Designing a minibinder for an Arthrobacter helix-turn-helix transcriptional regulator

Target: MFDDGGGSEISRGHLRDANDRSFTIYRYEPDPAVQHWLRVFWIPVWEVPEGESREQRILTYPLCLLSISAEYARLIGPRTTAARVTLKGSGWTFGVMVRPGAGRTLLGRDVSTLANRHLDLADVPLLADLVPGVRELMREHPAVPEVHVAVQQLVEERFMLLGPDTREADLANRVAARVEEDPGIVSVASLADAVGLNERTLQRLCGRFLGVTPQWLIRQRRLQDAGQELRSGCGSLSGIAAGLGYSDQAHFSRDFRRATGWTPGEFAALADPLRSARRP

Starting minibinder: MKISKEDTDLFLMLLKFILRQLKFVKRLFEAYKKNGNSDSEYNSDYAKRIKSRLRKIKEQLIKLFEIVEEDDNDEELKKEAKEALKEIEEI

Backbone model:
């Protein structure tokens, strides 16, 4: 799901080909009018050569996703384990990562009930009727930025109907942002203090809007930080595990693999210094 | 910029979609202003964001219209675009 610093996925056993265009992800920021509901648009487009396939890994993230392709249209709950998807032939996906408040609002119930699951967008009234328009726009020209802008705008107009933030949606967004932005948040107690909540209220808020526990959210951020350190080459595996409070390197490695889909060694090997510095 | 027939068809389709969006966001903005719920800073800030959105859509409409204006096709859609631009300038 989220990029580990701008690198692209690499086929195993091949050198990076700077001209390999079989898979491209276009990314766009939402319009300011709806940034309190939407985090980012991401649009993978692929043309995999005949007889080949590409595996893409979906990393864990505590947000709901809208995902529309020619074959499906889904509201996907937060994922607490990494997943894989195999790409063949030619295709596209129009994806929208929504903020915690939007996920709760679209679902109409606690986001925890959708964790590691999905709904058909036909069951999400705000969005159900836009699917044909998205497919019409994306069908013939899925790699054209002007098409992406038009599709993005269809989605954005629906979220404008929701109006401004509610207090709870805004608070949930701030909890997620605080964990992401502040590496000093290492315990549930410190997060609760930082956002002005008691721990019981924080637990309920996270389950309702993020679909995960605050403990999970903090651990996931710290594993992401460890991943960054591994790719930079600045730390030993044992030192990184110890800094995260693991007394057992094997336990750290299992948690890391559950969260990312790779062992720490595999993840560190994904670095490509020729390419990673140039990706947003 | 030069455009082929395929590019012209694409940009006319995009013009159709942006016109629909402009009409929708314009109605949303007018409905929001009419409700008179201006006691909350959230409501005032939200209205400013919607207005900013209308300006961006207007700019996109102008660009798309300029791209397709020189072709002799879909004159009814071009007429609709002209009227939409005139209306939004009065806001």
């Amino acid at each position: 799901m989220f990029d580990d610093g701008g690198g692209s996925e690499i086929s195993r056993g091949h050198l990076r080909d700077a001209n390999d265009r079989s898979f491209t992800i276009y990314r766009y920021e939402p319009d300011p009018a709806v940034q309190h509901w939407l985090r980012v648009f991401w649009i993978p487009v692929w043309e995999v050569p005949e007889g080949e396939s590409r595996e893409q890994r979906i990393l864990t993230y505590p947000l709901c996703l809208l995902s529309i392709s020619a074959e499906y249209a889904r509201l996907i709950g937060p994922r607490t384990t990494a997943a894989r998807v195999t790409l063949k032939g030619s295709g596209w996906t129009f994806g929208v990562m929504v903020r915690p408040g939007a996920g709760r609002t679209l679902l109409g119930r606690d986001v925890s009930t959708l964790a590691n699951r999905h709904l058909d967008l036909a069951d999400v009234p705000l969005l159900a009727d836009l699917v044909p328009g998205v497919r019409e726009l994306m069908r013939e020209h899925p790699a054209v930025p002007e098409v992406h802008v038009a599709v993005q705008q269809l989605v954005e107009e629906r979220f404008m109907l929701l109006g401004p933030d509610t207090r709870e949606a805004d608070l949930a967004n701030r909890v997620a942002a605080r964990v992401e932005e502040d590496p000093g948040i290492v315990s549930v107690a410190s997060l609760a203090d930082a956002v002005g909540l008691n721990e019981r209220t924080l637990q309920r808020l996270c389950g309702r809007f993020l679909g995960v526990t605050p403990q999970w959210l903090i651990r996931q951020r710290r594993l992401q930080d460890a991943g960054q350190e591994l790719r930079s080459g600045c730390g030993s595996l044992s030192g990184i595990a110890a800094g995260l409070g693991y007394s057992d390197q094997a336990h750290f490695s299992r948690d890391f693999r559950r969260a990312t889909g790779w062992t720490p060694g595999e993840f560190a090997a994904l670095a490509d210094p020729l390419r990673s510095a140039r990706r947003p | 910029m030069k455009i082929s027939k395929e590019d012209t068809d694409l940009f006319l389709m995009l013009l159709k979609f942006i016109l629909r969006q402009l009409k929708f966001v314009k109605r949303l903005f007018e409905a929001y202003k009419k409700n008179g719920n201006s006691d909350s800073e959230y409501n005032s800030d939200y209205a400013k964001r919607i207005k900013s959105r209308l300006r961006k859509i207007k700019e996109q409409l102008i660009k798309l219209f300029e791209i397709v204006e020189e072709d002799d096709n879909d004159e009814e859609l071009k007429k609709e675009a002209k009227e939409a631009l005139k209306e939004i300038e009065e806001i």

Every structure and binding change here is a computational prediction, unconfirmed by measurement.

1. The K56N variant, modelled with the target, is seemingly a much weaker binder than the starting design. K56, on the binder's second helix, forms a salt bridge with D31 in a target loop. Asparagine is shorter and uncharged, so losing that pairing may be why no reliable pose emerges. The starting sequence remains the working design.

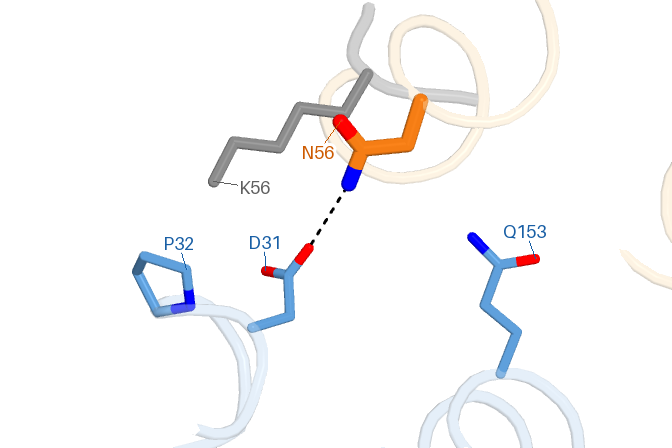
K56N near target D31, P32 and Q153, with the old side chain gray, the new one orange and target residues blue. Dashes in these pictures mark polar contacts in a single prediction; the description keeps to bonds found in a majority of the models.

2. Together, L14R, L28M and Y46W are predicted to strongly disfavor binding. On the binder's first helix, L14 rests against target E146 and L28 against target M160. On its second, Y46 touches target H36, G163 and P164 and hydrogen-bonds to the M160 backbone. The variant has no dependable pose, and we cannot single out a cause. All three are dropped.

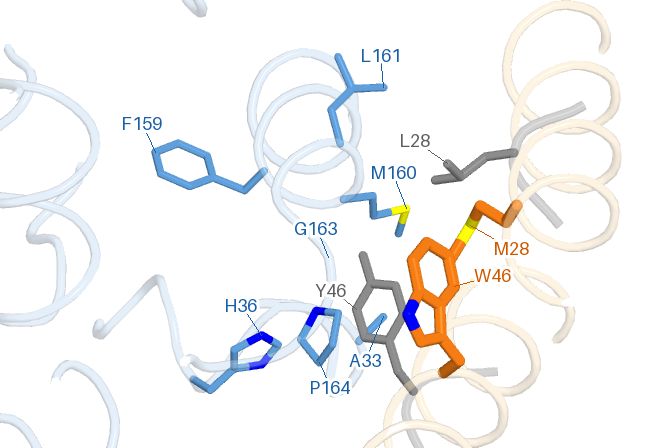
Y46W and L28M, laid onto the earlier pose, near target H36, M160, G163 and P164.

3. With M13L in place, the target is predicted to be engaged better than by the working design. Methionine at this first-helix position touches target L137, while leucine reaches target E136 too. Nearby, binder K16 gains a salt bridge with E136, and binder F17 meets target G133. The branched, less flexible side chain may help this stretch settle against the target helix. M13L joins the working design.

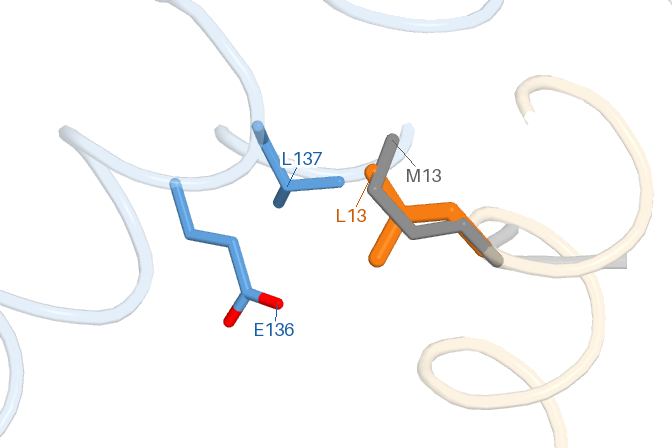
M13L beside target E136 and L137.

4. For the L14Y variant, binding probably deteriorates sharply. Binder L14 now lies against target E146 and V147, and with tyrosine there the complex cannot be modelled with confidence. A large ring with a polar tip may simply not fit where leucine does. L14 stays.

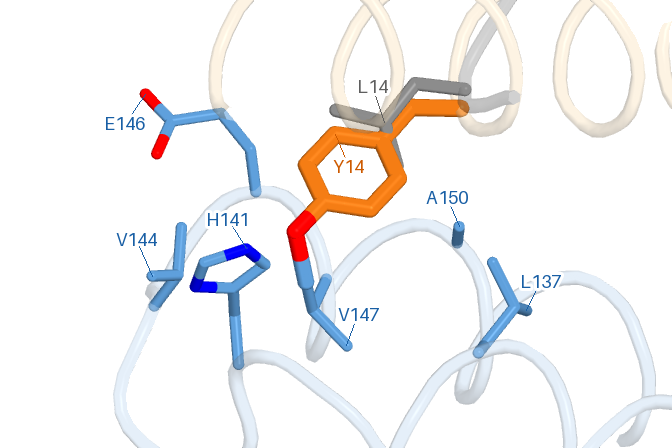
L14Y among target L137, H141, E146 and V147.

5. Versus the working design, the F17L variant is probably a far weaker binder. Binder F17 spans target G133, E136, L137 and L154, a largely nonpolar patch across two helices. Leucine is hydrophobic too, but gives no trustworthy pose, which suggests the patch needs the reach and flat face of a ring. The mutation is discarded.

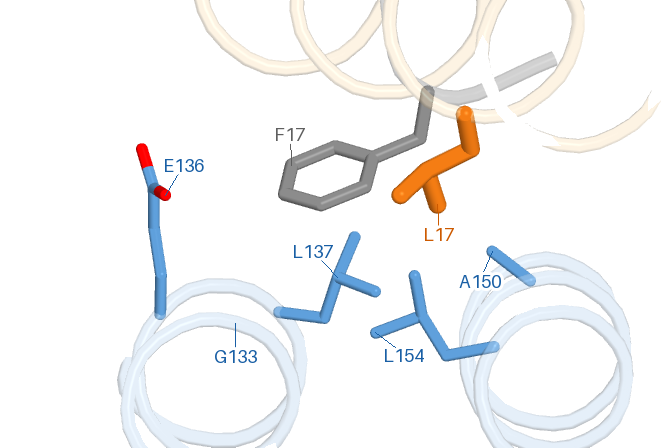
F17L, laid onto the earlier pose, near target G133, E136, L137 and L154.

6. In the modelled complex, F17Y seemingly makes a stronger binder. Tyrosine keeps the ring against target G133, E136 and L137, and although the L154 contact drops away, it adds a hydrogen bond to E136. Pairing a hydroxyl with that carboxylate plausibly explains the gain. F17Y is carried forward.

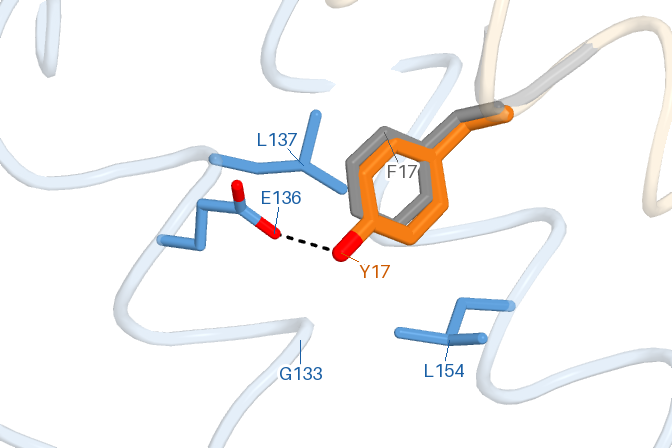
F17Y with target G133, E136, L137 and L154.

7. The combination of E6H, F24H and R53Q has a roughly neutral influence on predicted binding. Binder E6 only grazes target H141, and histidine makes no lasting contact. Binder H24 keeps phenylalanine's contact with target E157 but loses L161. Binder Q53 gives up arginine's salt bridges to target D31 and E156, hydrogen-bonding to D31 instead. As the pose shifts, binder K56 picks up a salt bridge with E156, perhaps offsetting the losses. The working design is unchanged.

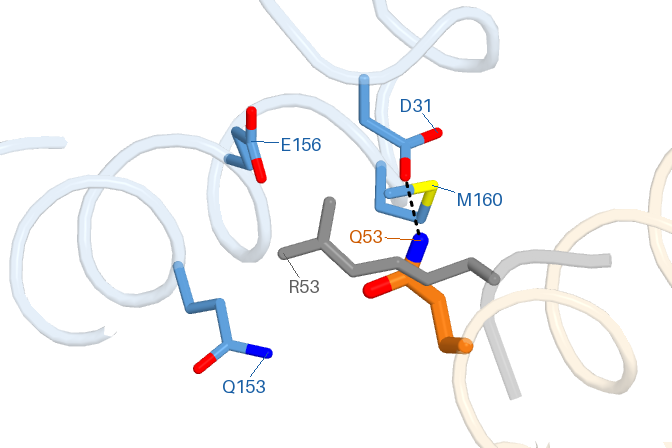
R53Q near target D31, Q153, E156 and M160.

8. With D45W, the target is expected to be engaged about as well as before. Binder D45, on the second helix, has no stable contact, whereas tryptophan lies against target M160 and L161. But the binder moves: its L28 leaves M160, and its Y46 loses the hydrogen bond to that residue's backbone. Gains and losses appear to cancel, and D45W is not kept.

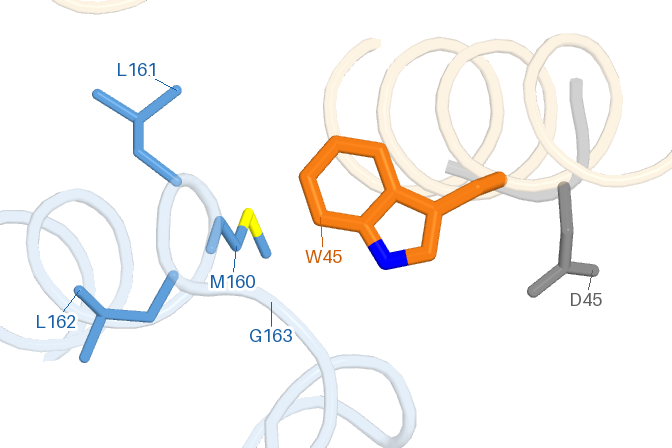
D45W, with the old binder laid onto the new pose, near target M160 and L161.

9. With Q21R, F24V and L28K, all on the first helix, binding probably deteriorates. Binder R21 forms a salt bridge with target E157, while glutamine's hydrogen bond to the target A150 backbone goes. V24 loses phenylalanine's hold on target E157 and L161, and K28 touches L161 instead of M160. Thinner hydrophobic cover here may outweigh the new charge pair, though the effects cannot be separated. None is retained.

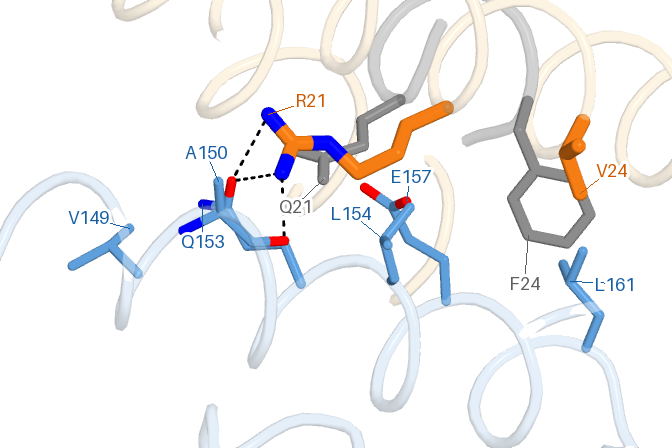
Q21R and F24V near target A150, Q153, E157 and L161.

10. Compared with the working design, L10F is probably the weaker binder. Binder L10, early in the first helix, sits against target H141. Phenylalanine keeps that contact and adds target V147, so the contacts do not explain the decline. L10 stays.

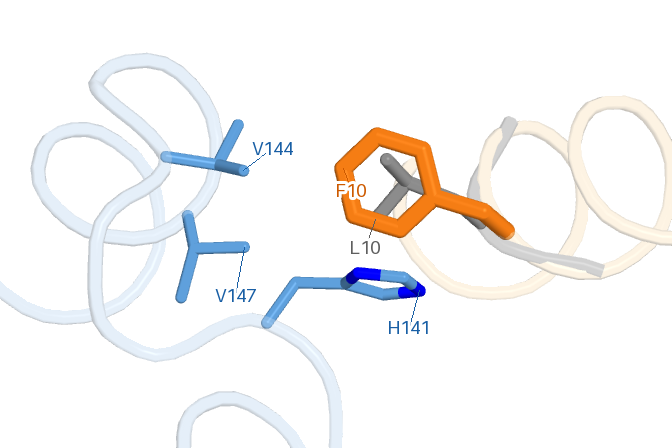
L10F beside target H141, V144 and V147.

11. The variant carrying R20L, R53G and K56R looks like a weaker binder in the model. Binder L20 loses arginine's salt bridge to target E157, though it also avoids the like charge of target R158. G53 gives up every contact arginine made, and glycine may loosen the helix. R56 bridges to target D31 and E156 in a shifted pose, apparently without making up the difference. The set is dropped.

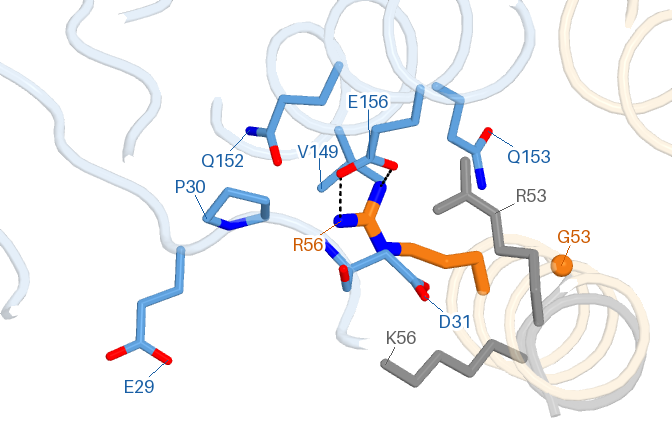
K56R and R53G near target D31, Q153 and E156.

12. Y46V, S52R and K63S, all on the second helix, together favor binding in the prediction. Binder V46 gives up tyrosine's contacts with target M160, G163 and P164. R52 reaches target P32, where serine had no steady partner, and position 63 stays out of contact. The pose shifts, bringing binder R20 onto target L154, F24 onto M160 and Q60 onto V149. This reseating may be the benefit, but no single mutation can be credited. All three enter the working design.

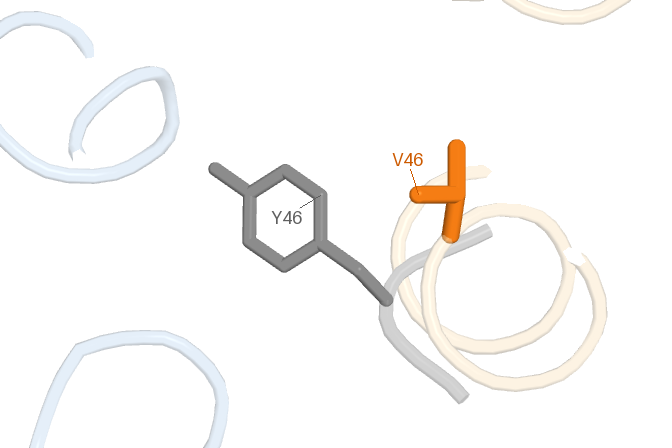
Y46V, with the old binder laid onto the new pose and no target residue close enough to draw.

13. With D45W added to this working design, predicted engagement of the target is much worse. Tryptophan again turns a non-contacting binder position into one that touches target M160, this time with G163. Those contacts do not account for the drop. The mutation was neutral in round 8, so its effect seems to depend on the surrounding residues and pose. D45 stays.

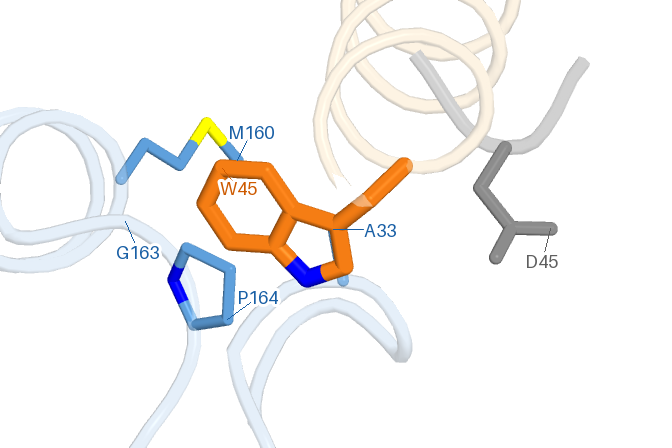
D45W near target A33, M160, G163 and P164.

14. For the I18L variant, binding probably deteriorates severely. Binder I18, on the first helix, has no steady target contact, and leucine only brushes target Q153. Elsewhere, binder R52 leaves target P32 and Q60 leaves V149, both contacts gained in round 12. The altered branching may disturb how the binder's own helices pack. I18 is retained.

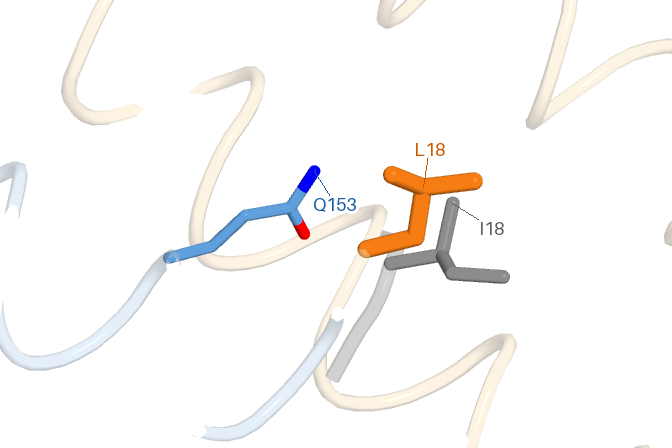
I18L near target Q153.

The best design comes from round 12 and carries M13L, F17Y, Y46V, S52R and K63S. It has a confidently modelled interface and is predicted to bind far better than the start.

Final minibinder: MKISKEDTDLFLLLLKYILRQLKFVKRLFEAYKKNGNSDSEYNSDVAKRIKRRLRKIKEQLISLFEIVEEDDNDEELKKEAKEALKEIEEI

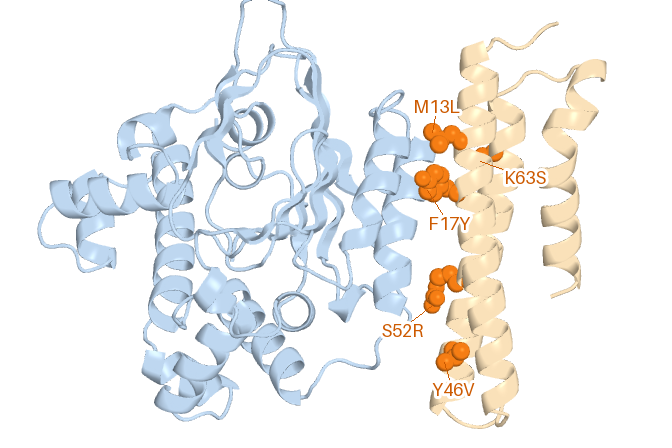
The final complex, with the target pale blue, the binder pale orange and side chains that differ from the start as orange spheres.

So what does this target want? Along the binder's first helix, the predictions favor leucines at 10, 13 and 14, against target H141, E136/L137 and E146/V147 respectively. Position 17 calls for an aromatic ring, preferably tyrosine, which covers target L137 and L154 in the final model and hydrogen-bonds to E136. Binder F24 and L28 extend the hydrophobic surface to target M160 and L161, though histidine at 24 is tolerated in one combination.

The favored design also meets the target's acidic residues with positive charges: binder K16 pairs with E136, R20 with E157, and R53 with D31 and E156. Binder Q21 and Q60 meet target Q153, while R49 and R52 reach the target loop at A33 and P32. Binder K56 seems worth keeping, although its early salt bridge is absent from the final model.

The predictions argue against bulky rings at binder positions 10 and 14, leucine at 17 or 18, asparagine at 56, and tryptophan at 45 in the final background. Touching more of the target does not, by itself, improve predicted binding.